Target, a nuclear transport factor 2 family protein from Chloroflexota (possibly a single domain): MELIPEANPMPLPPEDMFAIQELYARYNNAVDSGAADAWAATFTADATFNPGPGVSFKGTADLRAFAARLAERFDGRHWNNNLVVEAAPGGATGSCYLLLVRPGRDGGLAQVTASGFYRDELAKGPDGWRFKSRHATIEGEVPMKP

Starting design, an 81-residue minibinder: SPRVEAAIERFKPRIYELLRESGRASIASQRPILPQLDREMRAAGLSDEEVEEVLQPLAKELWFIIQDPRARDGELAELLR

The predicted pose of the binder on its target:
Amino acid sequence: MELIPEANPMPLPPEDMFAIQELYARYNNAVDSGAADAWAATFTADATFNPGPGVSFKGTADLRAFAARLAERFDGRHWNNNLVVEAAPGGATGSCYLLLVRPGRDGGLAQVTASGFYRDELAKGPDGWRFKSRHATIEGEVPMKP
Amino acid sequence: SPRVEAAIERFKPRIYELLRESGRASIASQRPILPQLDREMRAAGLSDEEVEEVLQPLAKELWFIIQDPRARDGELAELLR
């Protein structure tokens, strides 16, 4: 038997749910467009981001540098679905699927390059909701052409 | 610290060697590169604290290498030059 959940799911007010949905979209738009400052601003100043096993970025400067370096090579789109957000001490938790899609080029088809999921901790501050912690799990391999 | 910085320089090329050894099919899923680096650093005499400090920038470097689109093309040799 797995561990019994420590807290019952509690919905957030509708306005918070909408703001969080926009936060998730703002994150994706910023990282996809290489807007490193805007991307880092979707996190709290002391936030952690774990994009893979054993890899951790912490704090605004570290996060900004991550996004700037990713922008040098990244040519895809982050899509999220199945977002579940629940109230928690200090803010909220979130989970969703992640689908990375590379747009088609020169008449070619768009290509799914990764499938995975996020597990998130969220905090509401004076300027709205932000990620306090985000853990990504990518279920695919490093994309390689056949 | 100077020891940690020297270790980063010493072990960063090891990432590329391990990636080359892993082949072309699936780097992230078939070769536990970070645990191997951990073992090699400890064998070289690094303390628990030093290993933790060195491993962070090496893990970041590895992550960015495997996200490079050229790795998707199966051209690891170009990435490792």

The binder's third helix initially lies across a hydrophobic site formed by the target's Pro51, Val55, Phe57, Phe66 and Leu70, which it covers with Trp63 and Phe64. At the edges, binder Lys60, Glu61 and Asp68 form salt bridges with target Asp62, Arg69 and Arg73, respectively. All structures and effects on binding here are computational judgments of a modelled interface, not measurements. Each round alters the template, meaning the best design so far, and substitutions are always in the binder.

Round 1 changes arginine 24 to lysine, and predicted affinity is essentially unchanged. The loop arginine only grazes target Met144, and lysine keeps the charge without a steady contact, so little appears to be at stake. The template stays.

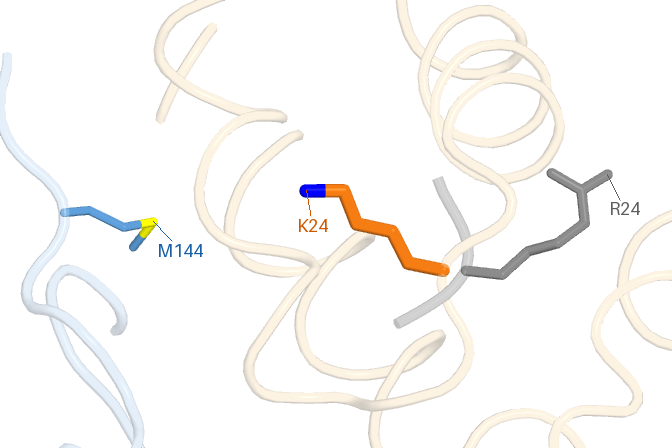
Arginine 24 to lysine near target Met144, with the old side chain gray, the new one orange and target residues blue. The close-ups each come from a single predicted structure, whose polar contacts are dashed; the description keeps to bonds found in a majority of the models.

Round 2 combines serine 26 to lysine, glutamate 61 to tryptophan, tryptophan 63 to valine and aspartate 68 to arginine. The variant is a poorer predicted binder and is dropped. It cannot be placed reliably on the target. Plausibly, valine is too small to cover the hydrophobic site, and neither replacement for the acids can pair with target Arg69 or Arg73.

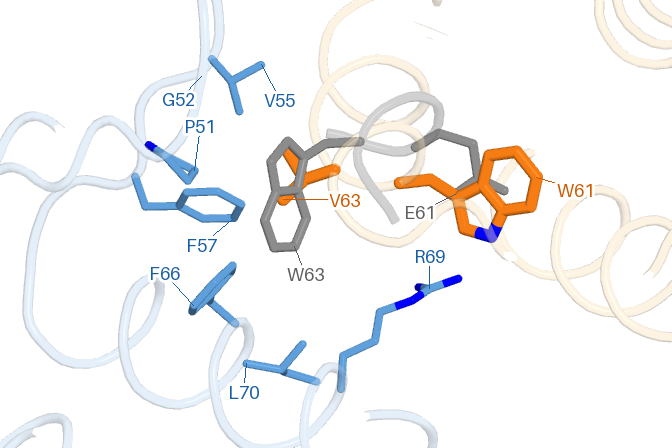
Tryptophan 63 to valine and glutamate 61 to tryptophan, with target Pro51, Phe66, Arg69 and Leu70.

In round 3, arginine 72 to glutamine leaves predicted affinity about level and is not kept. Both side chains, in the fourth helix, merely brush target Thr113, and glutamine also skims target Arg102. The charge here seems to matter little.

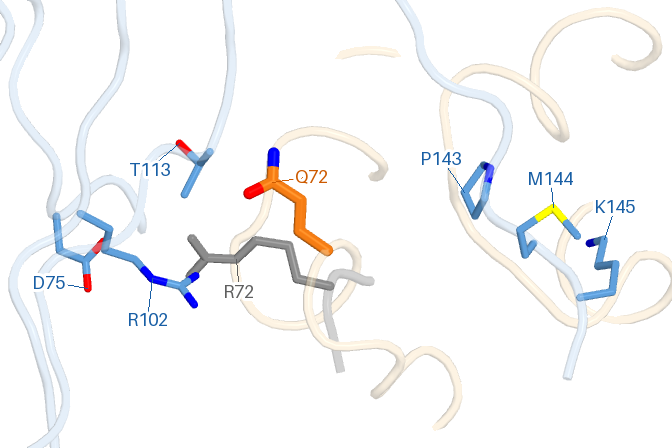
Arginine 72 to glutamine near target Arg102 and Thr113.

Round 4 introduces alanine 59 to isoleucine, tryptophan 63 to tyrosine, phenylalanine 64 to aspartate and aspartate 68 to tyrosine. Predicted affinity falls, and the template stands. No dependable binding mode emerges. Putting a charge where Phe64 meets target Phe66 and Leu70 is probably costly, although the other substitutions may contribute.

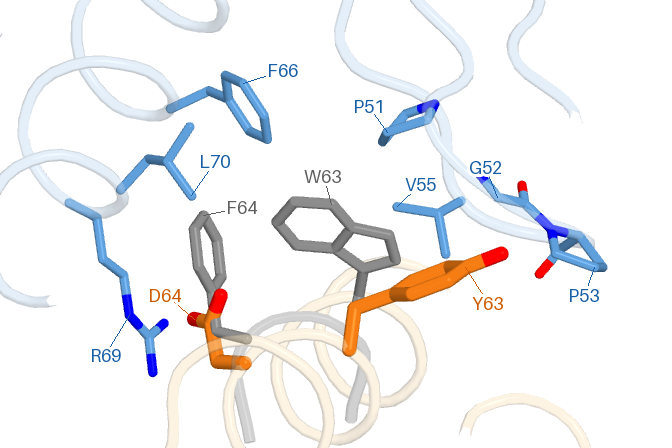
Tryptophan 63 to tyrosine and phenylalanine 64 to aspartate, overlaid on the template's pose, with target Pro51, Phe66 and Leu70.

Round 5 changes glutamine 30 to methionine, giving a far better predicted binder that becomes the template. Glutamine, in the second helix, has no steady partner, whereas methionine rests against target Pro53 and Val55. Binder Ile27 and Arg31 also reach target Pro53, and binder Leu34 meets target Gly54. The flexible, nonpolar side chain apparently helps a second helix settle onto this loop.

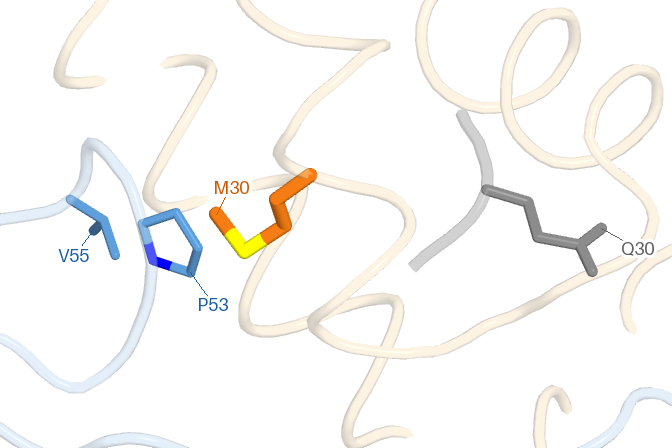
Glutamine 30 to methionine, with the old binder overlaid on the new pose beside target Pro53 and Val55.

Round 6 tests arginine 24 to glutamate, alanine 25 to valine, leucine 34 to aspartate and phenylalanine 64 to leucine. Predicted affinity falls, so none is retained. Position 24 gives up the salt bridge it now has with target Glu141, Asp34 leaves target Gly54, and Leu64 does not reach target Phe57. The binder shifts and Met30 disengages, which may undo the previous gain.

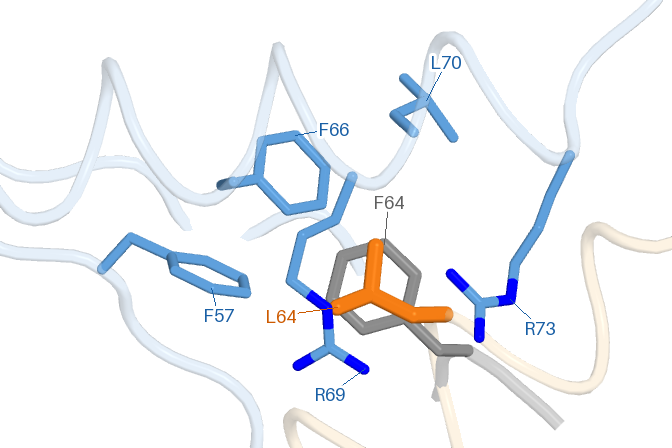
Phenylalanine 64 to leucine, with target Phe57, Phe66, Arg69 and Leu70.

Round 7 brings proline 2 to glutamate, valine 54 to serine, lysine 60 to arginine and leucine 80 to glutamine. Predicted affinity rises, and all four enter the template. Only position 60 touches the target: arginine keeps the contacts with Phe57 and Asp62, and trades packing on Val55 for a hydrogen bond to the Ser56 backbone. Its additional donors could explain the gain, but that effect is not isolated. Binder Met30 meanwhile loses target Pro53.

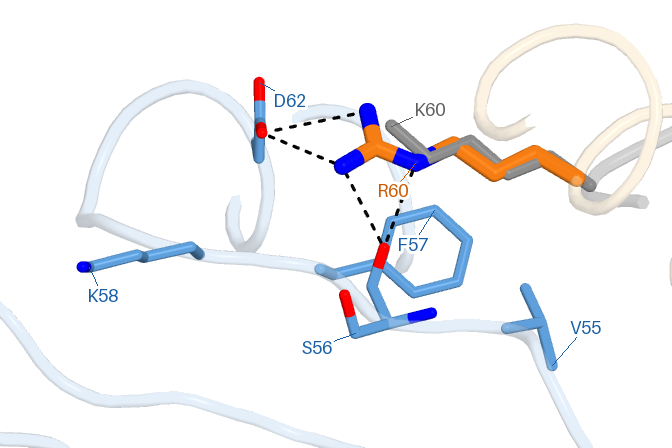
Lysine 60 to arginine, with target Ser56, Phe57 and Asp62.

With isoleucine 15 to leucine, round 8 yields a better predicted binder, which is carried forward. Neither side chain, in the first helix, contacts the target, yet binder Pro69 now packs against target Met144. An adjustment within the binder is possible, but the contacts do not establish a cause.

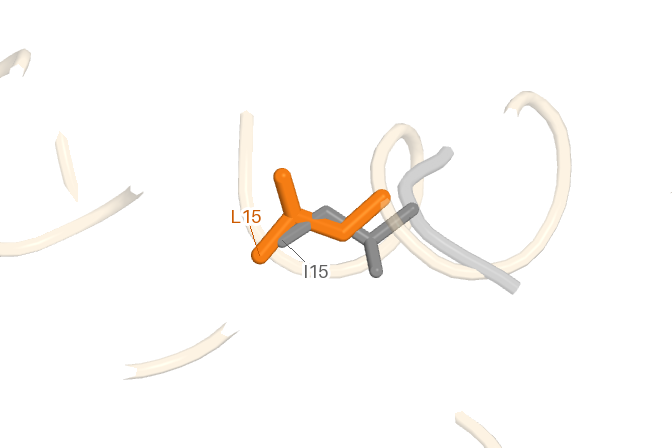
Isoleucine 15 to leucine, with no target residue close enough to show.

Round 9 makes leucine 34 to proline, isoleucine 66 to valine, glutamine 67 to glutamate and aspartate 68 to tyrosine. Predicted affinity falls sharply, and the set is discarded. The model finds no convincing placement. Proline may distort the second helix, tyrosine cannot form the salt bridge with target Arg73, and glutamate puts a charge where Gln67 lies against target Met144.

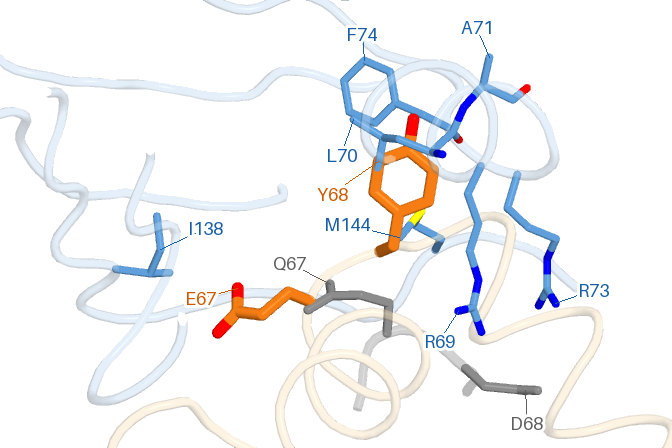
Aspartate 68 to tyrosine and glutamine 67 to glutamate, overlaid on the template's pose, with target Arg73 and Met144.

Round 10 combines glutamate 61 to lysine, phenylalanine 64 to aspartate, glutamine 67 to phenylalanine and arginine 72 to tyrosine. This is a much poorer predicted binder, and the template holds. Lys61 loses the salt bridge to target Arg69, and Asp64 abandons target Phe66 and Leu70. Phe67 takes over that pair in a shifted pose, but binder Trp63 loses its hydrogen bond to target Pro51. The relocated ring seemingly cannot compensate.

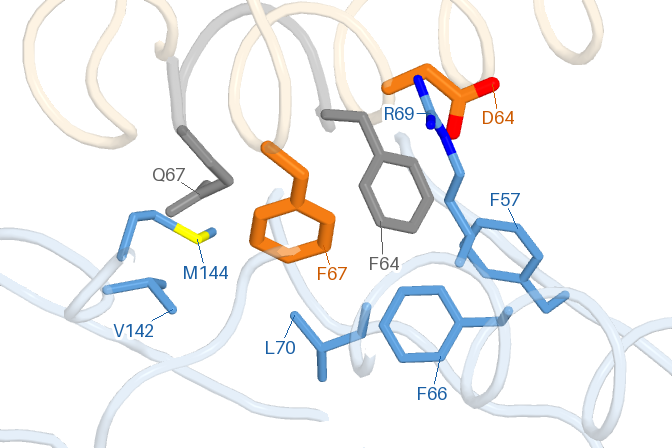
Glutamine 67 to phenylalanine and phenylalanine 64 to aspartate, with target Phe66, Arg69, Leu70 and Met144.

In round 11, alanine 25 to leucine, isoleucine 27 to methionine, leucine 34 to phenylalanine and glutamine 56 to leucine together lower predicted affinity and are set aside. Leu25 gains target Val142 and Met144, but position 27 moves from target Ile138 and Glu141 to Pro53, and Phe34 only skims the loop. Leu56 cannot make glutamine's hydrogen bonds to the target's Gly54 and Ser56 backbone. With the binder displaced, these losses appear to outweigh the new packing.

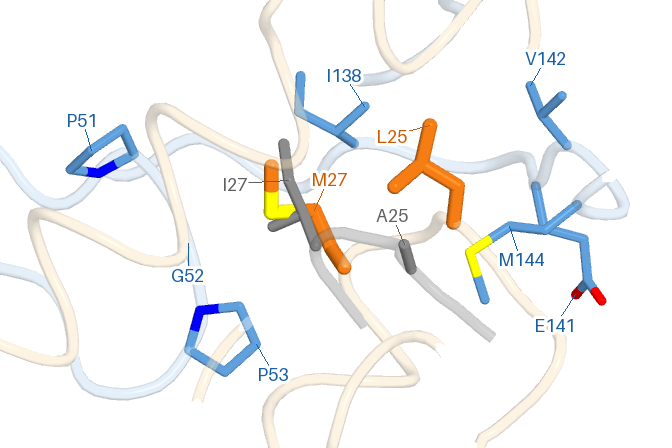
Isoleucine 27 to methionine and alanine 25 to leucine, with target Pro53, Ile138, Glu141 and Met144.

Round 12 tries isoleucine 27 to valine, methionine 30 to leucine, arginine 31 to leucine and arginine 72 to tyrosine. The result, a poorer predicted binder, is not adopted. Leu30 and Leu31 both pack on the target loop around Pro53, but the shorter Val27 keeps target Ile138 while losing Glu141. The pose moves, separating binder Ala59 from target Val55 and binder Gln67 from target Met144, which may account for the decline.

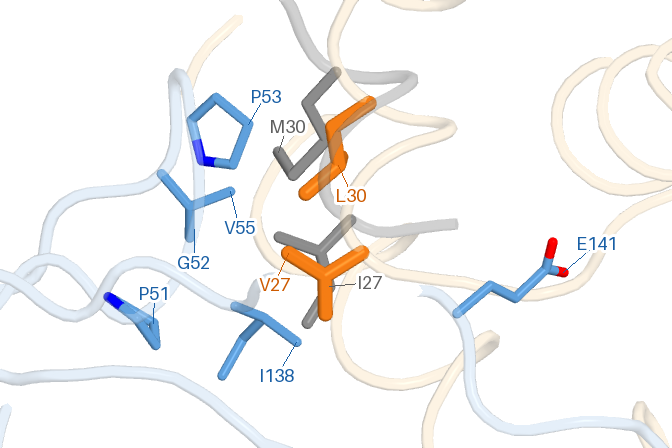
Isoleucine 27 to valine and methionine 30 to leucine, with target Pro53, Val55, Ile138 and Glu141.

Round 13 changes alanine 59 to threonine, and predicted affinity falls steeply, so alanine stays. Threonine touches target Gly54 as well as Val55, but the binder shifts: Leu34 leaves target Gly54, and Gln67 and Pro69 leave target Met144. The gap between the third helix and the target loop seems too tight for a branched side chain.

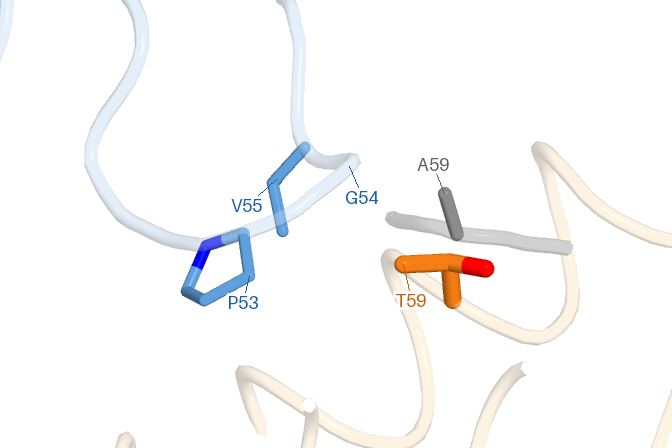
Alanine 59 to threonine, with target Gly54 and Val55.

Round 14 applies glutamine 56 to aspartate, arginine 60 to glutamine, glutamate 61 to aspartate and tryptophan 63 to leucine. Predicted affinity is far lower, and the template remains. Asp61 still pairs with target Arg69, but positions 56, 60 and 63 all lose their hydrogen bonds to the target backbone. Gln60 also forfeits target Asp62, and Leu63 target Leu70. The pose shifts, probably because these shorter side chains anchor it less well.

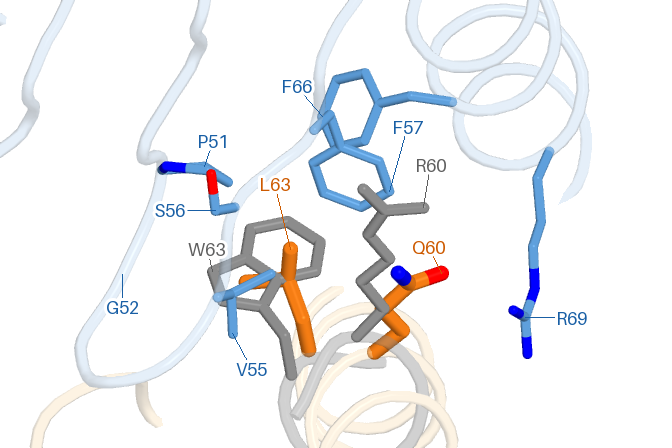
Tryptophan 63 to leucine and arginine 60 to glutamine, with target Pro51, Ser56, Phe57 and Phe66.

Round 15 groups alanine 25 to asparagine, arginine 31 to isoleucine, leucine 34 to alanine and arginine 60 to methionine. It produces a much poorer predicted binder and is rejected. The complex has no trustworthy pose. Methionine cannot replace arginine's polar links to target Ser56 and Asp62, and alanine may be too short to reach target Gly54.

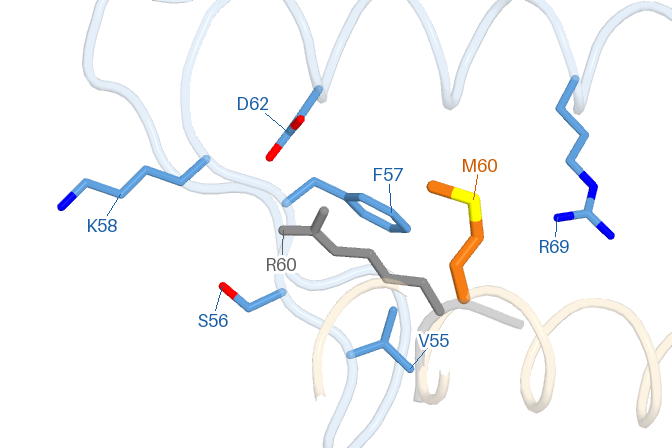
Arginine 60 to methionine, with target Ser56, Phe57 and Asp62.

In round 16, glutamine 56 to glutamate causes a large fall in predicted affinity, and glutamine is retained. Glutamate keeps a hydrogen bond to the target's Ser56 backbone but loses Gly54 and Val55, and binder Leu34 also leaves target Gly54. The two side chains are similar in size, so the likely cause is replacing an amide donor with a charged group that can only accept hydrogen bonds.

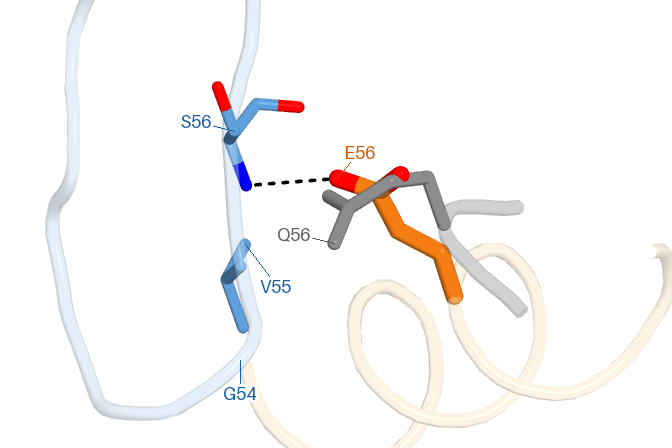
Glutamine 56 to glutamate, with target Gly54, Val55 and Ser56.

Round 17 changes glutamine 36 to glutamate. Predicted affinity falls, leaving the template in place. Neither residue, in the second helix, has a steady target contact. Binder Pro69 loses target Met144, but the contacts do not show why.

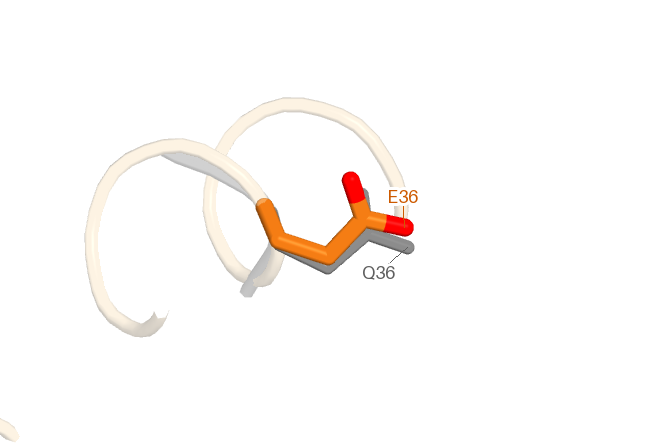
Glutamine 36 to glutamate, with no target residue close enough to show.

The best design is the round 8 template, carrying Glu2, Leu15, Met30, Ser54, Arg60 and Gln80. It is a far better predicted binder than the starting design, and its interface is modelled with confidence.

Its sequence: SERVEAAIERFKPRLYELLRESGRASIASMRPILPQLDREMRAAGLSDEEVEESLQPLARELWFIIQDPRARDGELAELQR

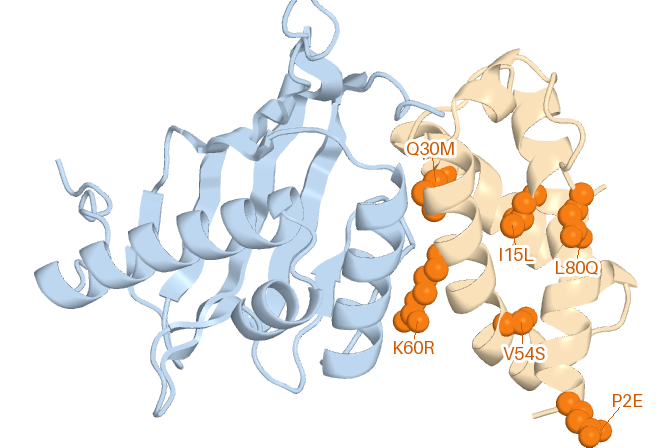
The final complex, with the target pale blue, the binder pale orange and side chains that differ from the start as orange spheres.

The predictions favor a binder that covers the target's Pro51, Phe66 and Leu70 with large aromatics at positions 63 and 64 and also engages the loop from Pro53 to Ser56. Single substitutions give the clearest guidance at that loop: nonpolar methionine at binder position 30, small alanine at 59 and a neutral amide at 56. Leucine at 15 and glutamine at 36 are also preferred, for unclear reasons.

Combined substitutions suggest, less directly, keeping Arg60 opposite target Ser56 and Asp62, and acids at 61 and 68 opposite target Arg69 and Arg73. They also support binder Leu34 against target Gly54, Ile27 against target Ile138 and Glu141, and Gln67, alongside Pro69, against target Met144. The predictions argue against charge in the hydrophobic center, an acid at 56, branching at 59, and extra packing that comes at the cost of displacing the binder.